# A nanobody against an archaeal RelE/ParE family toxin

The surface covered by this nanobody combined an exposed strand near the target's N-terminus, the short helix after it, and the C-terminal helix. It offered a cluster of glutamates beside a largely hydrophobic patch. The target was an archaeal RelE/ParE family toxin from a type II toxin-antitoxin system, possibly one domain of the full protein.

Target sequence: MPFEIIETETFAKRFESLDKREQAWVRKTVTKLAGNPFTGKPLHFEWFREKKFEDKRLYYLIYPELRKVLIAAFGDKKGQQRIIDTIIRNLDAYKTLAGMIQ

Starting nanobody: QVQLVESGGGLVQPGGSLRLSCAASGSTLSTYLMGWYRQAPGKQRELVAHIFRSGSAKYADSVKGRFTISRDNAKNTVYLQMNSLKPEDTAVYYCNEIHIKPSIFGPGIIRVSISWGQGTQVTVSS

Backbone model:
């Protein structure tokens, strides 16, 4: 059973600014994550992971009990700490939202 | 574009009451959900209560029976009535607003947008 995908507006806006090669990688990666989201590298939590593409990272959250994945952000390593801090600030809001979307 | 302004925080004794307000402005999209979250020093920001545009509400277990969230759609304002306050309710309280949009991946996927206010301090101390 594939995981359901939710995306943030932050991710979506960044995605629109990517070149075609980067967009193709992201689309393929999100599809693979729907099948198995545990292939990425854990960060602060087992359910907060990243996938690496060159100098950039796709950041995502896993909600195993809900079978949902939230695609939170995409960015280079230079801005990684700011991206992680923003995601952490929103963790409980994202969890609440994931539980409510039908 | 959406701006959220919290007010009503302050210092109160245990057992006291406070009423928080969150005024929303600048929205061009249907608001899906508004809520109150709180963050104590050294802790993660956590849900307190949320309310749909319909008026349906849900609460964290730790505040159920003591706090009431309500909404005035004409004023685009959400309230949190906090009764029977305890020292463990001490935190910065943040209002948020959640919008839902079409996804870049097609109609079966949901895009979400969260806007936060700047927060209002609530301190419950003797």
């Amino acid at each position: 059973m594939p995981f359901e995908i939710i995306e943030t507006e932050t991710f979506a806006k960044r995605f629109e600014s990517l070149d075609k090669r980067e967009q193709a990688w992201v689309r393929k990666t999100v599809t693979k994550l729907a099948g198995n989201p545990f292939t990425g590298k854990p960060l602060h939590f087992e359910w907060f992971r990243e996938k690496k593409f060159e100098d950039k990272r796709l950041y995502y959250l896993i909600y195993p009990e809900l079978r949902k994945v939230l695609i939170a952000a995409f960015g280079d390593k230079k801005g990684q700490q700011r991206i992680i801090d923003t995601i952490i600030r929103n963790l409980d809001a994202y969890k609440t939202l994931a539980g409510m979307i039908q | 574009q959406v701006q959220l302004v919290e007010s009503g925080g302050g210092l109160v004794q245990p057992g006291g009451s406070l009423r928080l307000s969150c005024a929303a402005s600048g929205s061009t999209l249907s608001t899906y959900l508004m809520g109150w979250y709180r963050q104590a020093p050294g802790k993660q920001r956590e849900l307190v209560a949320h309310i749909f545009r319909s008026g349906s509400a849900k609460y964290a277990d730790s505040v159920k029976g003591r706090f009431t969230i309500s909404r005035d759609n004409a004023k685009n304002t959400v309230y949190l009535q906090m009764n029977s306050l305890k020292p463990e309710d001490t935190a910065v309280y943040y209002c948020n607003e959640i919008h839902i949009k079409p996804s870049i991946f097609g109609p079966g996927i949901i895009r979400v947008s969260i806007s936060w206010g700047q927060g209002t301090q609530v301190t419950v101390s003797s």

Numbering runs sequentially along each chain and follows no antibody scheme. All structures and binding changes were computed, reflecting a model's assessment of each variant's interface, and none was measured.

Initially, the binder's CDR3 paired its backbone with the target's strand at E7 and E9. CDR1 and CDR2 lay against target L97 and M100, while framework residues met the same helix further back. Each candidate was built from, and compared with, the best design so far, called the reference. Mutations always refer to the binder.

## S103->Y and I110->V

With S103->Y and I110->V in CDR3, the modelled interface deteriorated sharply. S103 had hydrogen-bonded to target E7, while I110 paired with the E7 backbone and rested on target I101. The candidate had no reliable pose. A tyrosine ring may have been too large for the serine's place, although this pair could not separate the two effects.

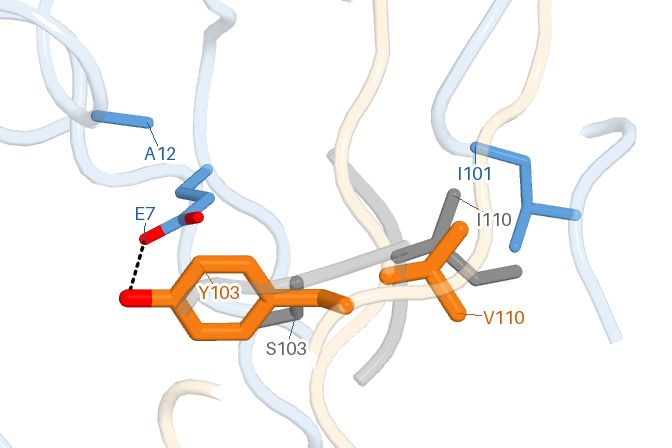
S103->Y and I110->V near target E7, A12 and I101, with old side chains gray, new ones orange and target residues blue. Throughout, dashed lines are the polar contacts of just the one model drawn; only those that persist from model to model count as bonds in the text.

## P102->L and F105->I

P102->L with F105->I was predicted to impair binding. Position 102 had no consistent target contact either way. F105 had lain against target E7, F11, R27 and V30. Isoleucine kept E7 and F11, added F15 and a backbone hydrogen bond to R27, but lost V30. Binder I104 also let go of E7. Losing either the aromatic ring or proline's rigidity could have unsettled the loop.

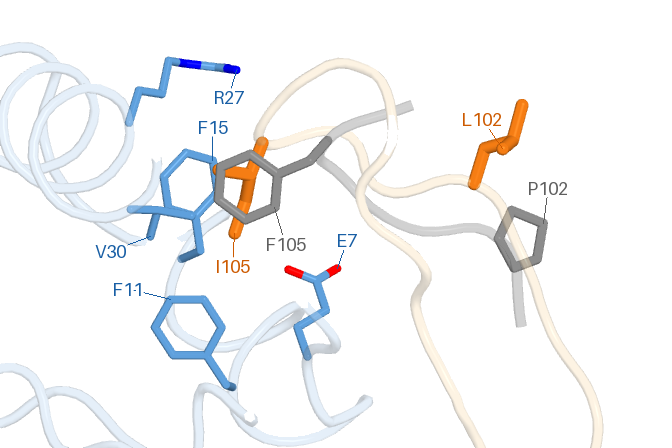
P102->L and F105->I with target E7, F11, F15, R27 and V30.

## S113->K and I114->L

S113->K and I114->L made a better predicted binder. Lysine replaced serine's hydrogen bond to target E9 with a salt bridge, and leucine touched target A93 as well as Y94, which isoleucine had already reached. Binder Y32 lost its contact with target L97. Charge pairing and a closer hydrophobic fit were both plausible contributors, and both mutations entered the reference.

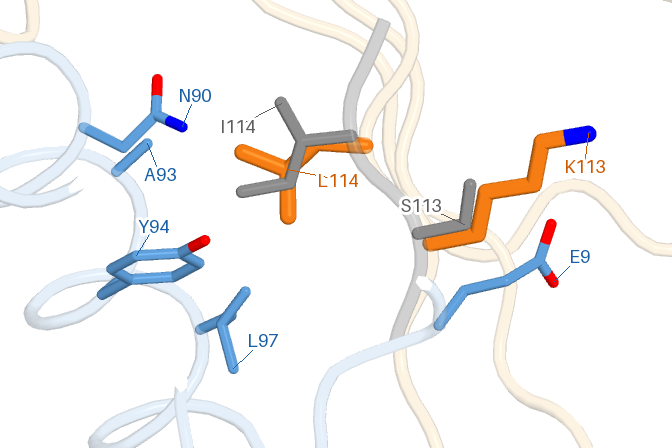
S113->K and I114->L with target E9, N90, A93, Y94 and L97.

## F52->T

The modelled interface improved with F52->T in CDR2, and the mutation was carried forward. Phenylalanine had pressed against target M100, whereas threonine only grazed it. No new contact explained the gain. The ring may have crowded the end of the helix.

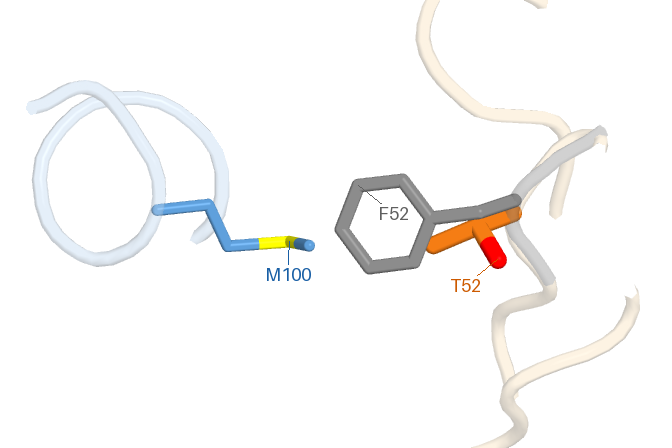
F52->T beside target M100.

## I98->L and I104->L

Together, I98->L and I104->L were predicted to weaken binding. Position 98 stayed against target L97. Position 104 exchanged its contact with target F15 for A12 and E16, and formed a backbone hydrogen bond to E7. Leucine matches isoleucine in size but branches differently, so shape probably mattered at one or both sites.

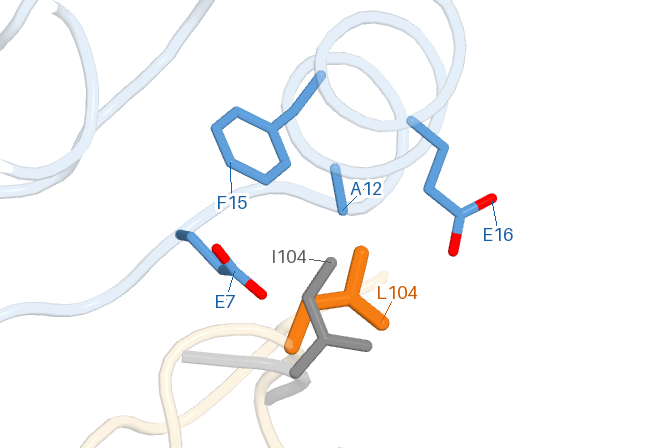
I104->L among target E7, A12, F15 and E16.

## Y32->H

Y32->H in CDR1 gave a poorer predicted binder. In the reference, tyrosine lay against target M100 and hydrogen-bonded to its backbone. Histidine kept no regular contact with the target, which suggested that the shorter side chain could not reach the helix end.

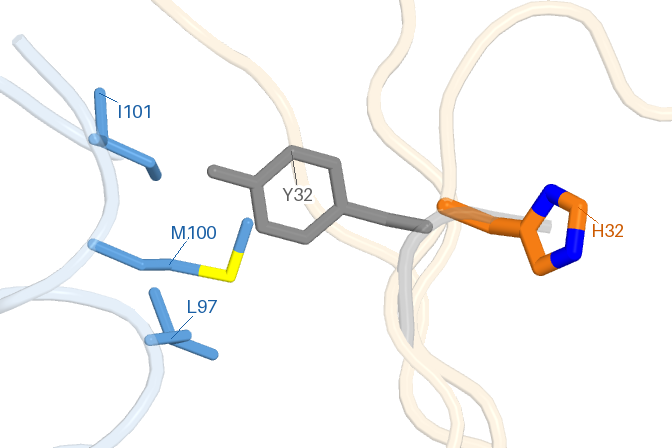
Y32->H near target L97, M100 and I101.

## L33->Y and R111->N

The modelled interface deteriorated with L33->Y and R111->N. Tyrosine still touched target M100, as leucine had, but neighbouring binder Y32 lost its hold on that residue. R111 had stretched across target E7, E9 and A12, forming a salt bridge with E7. Asparagine hydrogen-bonded to both glutamates but lacked the charge and reach. Either disturbance could have accounted for the result.

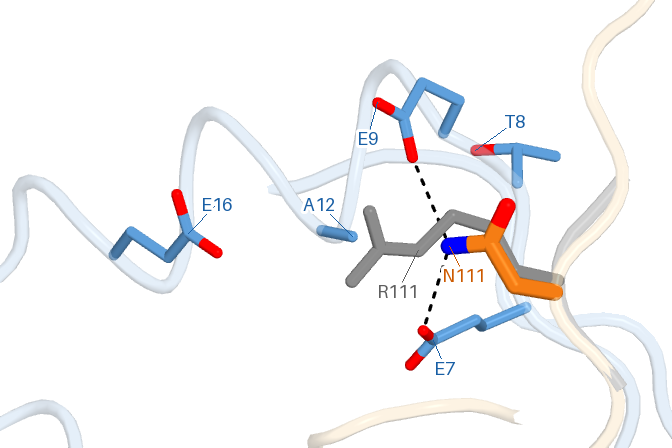
R111->N with target E7, T8, E9, A12 and E16.

## I98->A and I110->T

I98->A with I110->T was predicted to strengthen binding, and this candidate became the reference. Alanine still touched target L97, and threonine preserved both the backbone pairing with target E7 and the contact with I101. The unchanged contacts offered no explanation, though a smaller side chain may have let the binder settle more comfortably against the helix.

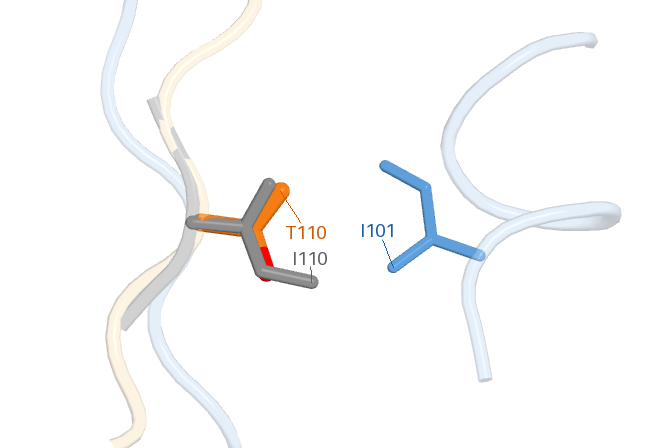
I110->T beside target I101.

## T110->I

The reversion T110->I left predicted binding essentially unchanged, so threonine stayed. Both residues paired with the target's E7 backbone and touched I101. Their equivalence pointed to I98->A as the likely source of the preceding gain.

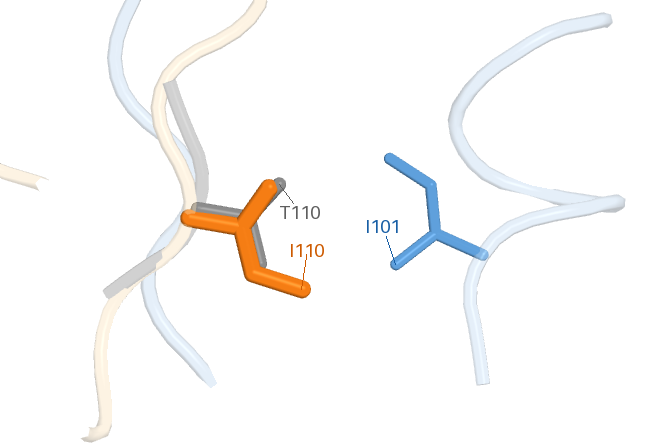
T110->I beside target I101.

## S103->T

S103->T was predicted to weaken binding severely. Serine's hydrogen bond to target E7 disappeared, and threonine scarcely reached that residue. Since threonine also carries a hydroxyl, its extra methyl probably disturbed the geometry of the bond or the loop. A tight fit here would also explain the earlier result with tyrosine.

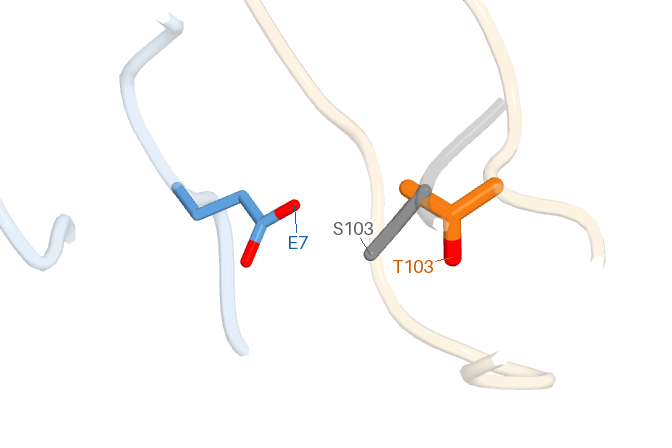
S103->T beside target E7.

## A98->K and V112->F

A98->K with V112->F produced a far poorer predicted binder, whose position on the target was uncertain. A98 had touched target L97. V112 had nestled among target I6, T8 and L97 while its backbone paired with E7 and E9. A long, charged lysine and a bulky ring both seemed ill suited to this compact, largely nonpolar junction, but neither was tested alone.

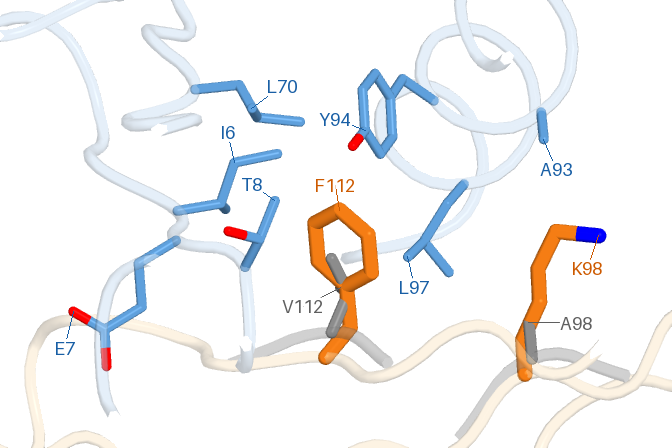
A98->K and V112->F with target I6, E7, T8, L70, A93, Y94 and L97.

## T52->S

T52->S made little difference to the modelled interface and was not adopted. Threonine's marginal contact with target M100 faded with serine. This supported the idea that position 52 had benefited from shedding bulk, with little need to touch the target.

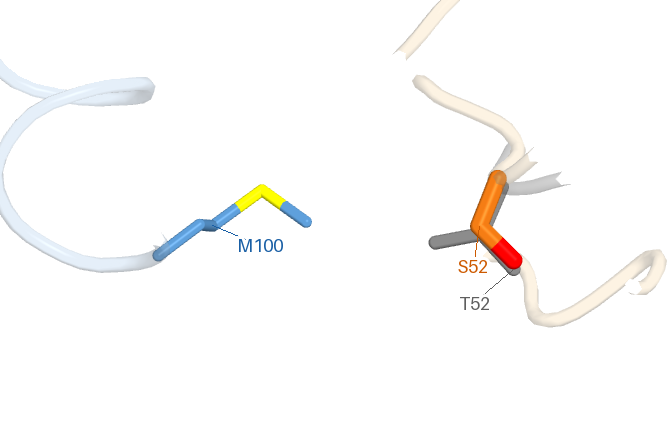
T52->S near target M100.

## R111->L and L114->M

R111->L and L114->M were predicted to impair binding greatly, and no dependable pose emerged. In the reference, R111 formed a salt bridge with target E7, and L114 fitted against target N90, A93, Y94 and L97. Placing a hydrophobic leucine among glutamates was the more obvious chemical mismatch, although flexible methionine may also have fitted the helix less well.

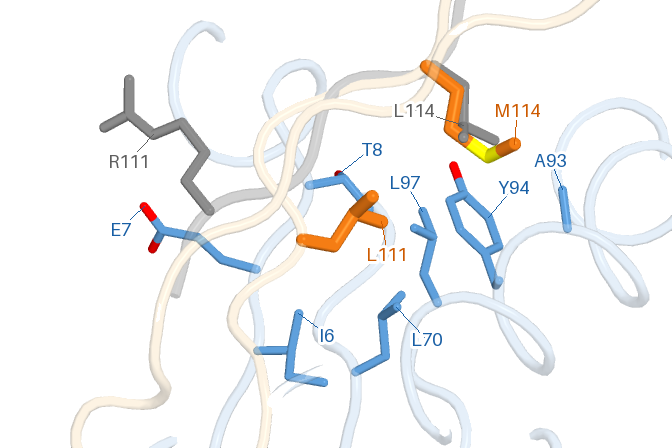
R111->L and L114->M, laid onto the reference pose, with target I6, E7, T8, L70, A93, Y94 and L97.

## T110->W and L114->T

A large deterioration of the modelled interface followed T110->W and L114->T. Tryptophan retained the contacts with target E7 and I101. Threonine hydrogen-bonded to target N90 and kept Y94, but gave up A93 and L97. Binder L33 also moved from target M100 to T96, and Y32 lost its hydrogen bond. Reduced hydrophobic cover at 114 was a plausible cause, but tryptophan's bulk could have contributed.

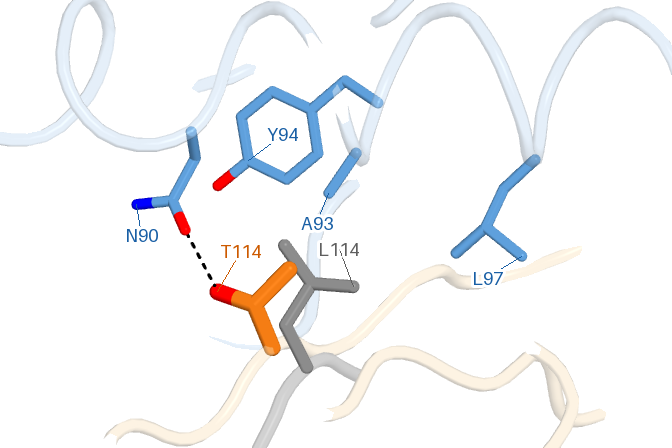
L114->T against target N90, A93, Y94 and L97.

## K101->E

K101->E was predicted to weaken binding. Lysine had formed a salt bridge with target E9, and glutamate put a negative charge beside it instead. This single mutation gave the clearest indication that the acidic patch favored a positive partner.

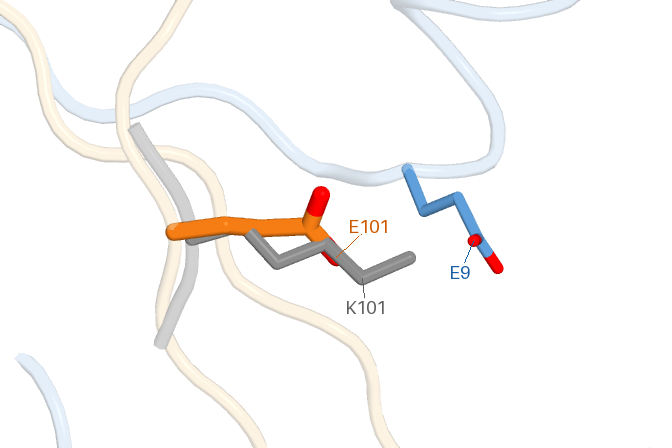
K101->E beside target E9.

## I100->V

Predicted binding held steady with I100->V, and the reference kept isoleucine. Both side chains touched target I101, so the extra carbon apparently added little.

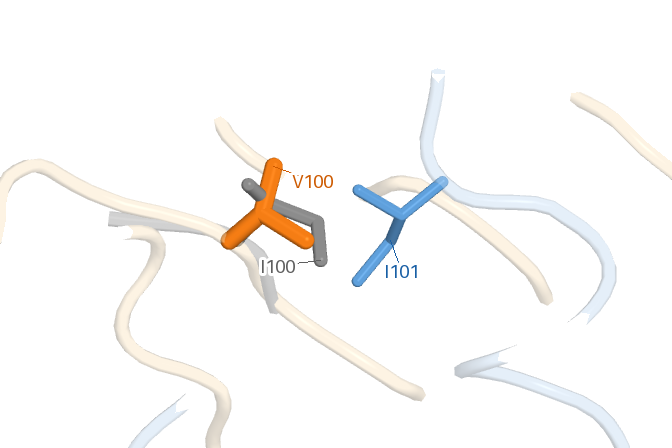
I100->V beside target I101.

## G108->D and R111->K

The candidate carrying G108->D and R111->K was a much poorer predicted binder, and its pose shifted. Glycine had only brushed target I5, whereas aspartate sat against T8 and E9, hydrogen-bonding to the E9 backbone. Lysine lost arginine's salt bridge to target E7 and hardly touched E9. Binder Y37 also left target D92 and A93. Keeping a positive charge at 111 did not preserve the arrangement, though replacing a flexible glycine with an acid could itself have driven the shift.

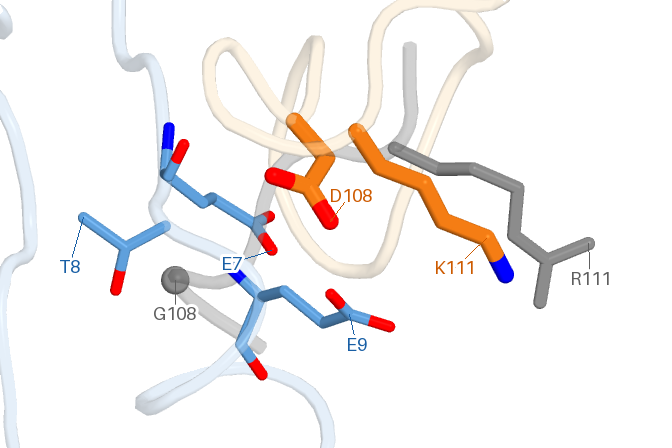
G108->D and R111->K with target E7, T8 and E9, the old binder laid onto the new pose.

## H50->W and I109->Y

H50->W with I109->Y left the modelled interface about level, and neither was retained. Tryptophan added target T96 to histidine's contact with M100. Tyrosine kept target I5 but lost E7. Elsewhere, binder T110 gained backbone pairing with I5, while K113 lost its salt bridge to E9. The larger rings appeared to be tolerated, or their gains and losses cancelled.

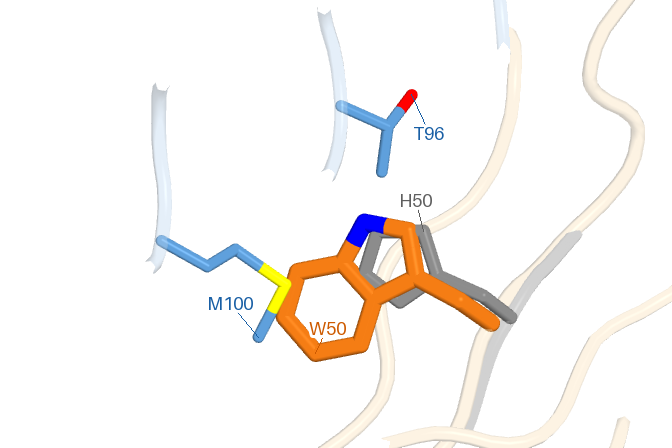
H50->W near target T96 and M100.

## The resulting design

The best design carried F52->T, I98->A, I110->T, S113->K and I114->L. It was a far better predicted binder than the starting nanobody, with a confidently modelled interface.

Final sequence: QVQLVESGGGLVQPGGSLRLSCAASGSTLSTYLMGWYRQAPGKQRELVAHITRSGSAKYADSVKGRFTISRDNAKNTVYLQMNSLKPEDTAVYYCNEAHIKPSIFGPGITRVKLSWGQGTQVTVSS

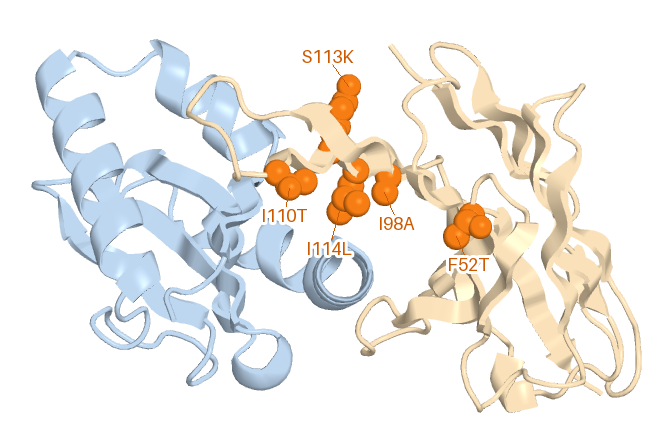
The final complex, with the target pale blue, the binder pale orange and side chains that differ from the start as orange spheres.

## What the predictions favored

The predictions favored a CDR3 paired with the target's exposed strand through the backbones of binder positions 110 and 112. Isoleucine and threonine served equally at 110. Around target E7 and E9, the preferred partners were serine at 103, arginine at 111 and lysines at 101 and 113. Single mutations supported S103 and K101, while the evidence for R111 and K113 came only from pairs.

Against the C-terminal helix, the predictions favored modest nonpolar side chains: alanine at 98, valine at 112 and leucine at 114, all meeting target L97. The support for V112 and L114 also rested on paired mutations. Near target M100, position 32 did better with tyrosine's reach, and position 52 with a small threonine or serine. Framework residues Y37, R45, L47 and W116 contacted the helix between target R89 and A93 but were never varied.

The clearest changes to avoid were extra bulk at 103, an acid at 101, histidine at 32 and phenylalanine at 52. Every candidate that replaced R111 or put a residue other than isoleucine or alanine at 98 also fared worse, though each carried a second mutation. Overall, the modelled target favored an intact backbone pairing, positive charge by its glutamates and an uncrowded hydrophobic fit along its helix.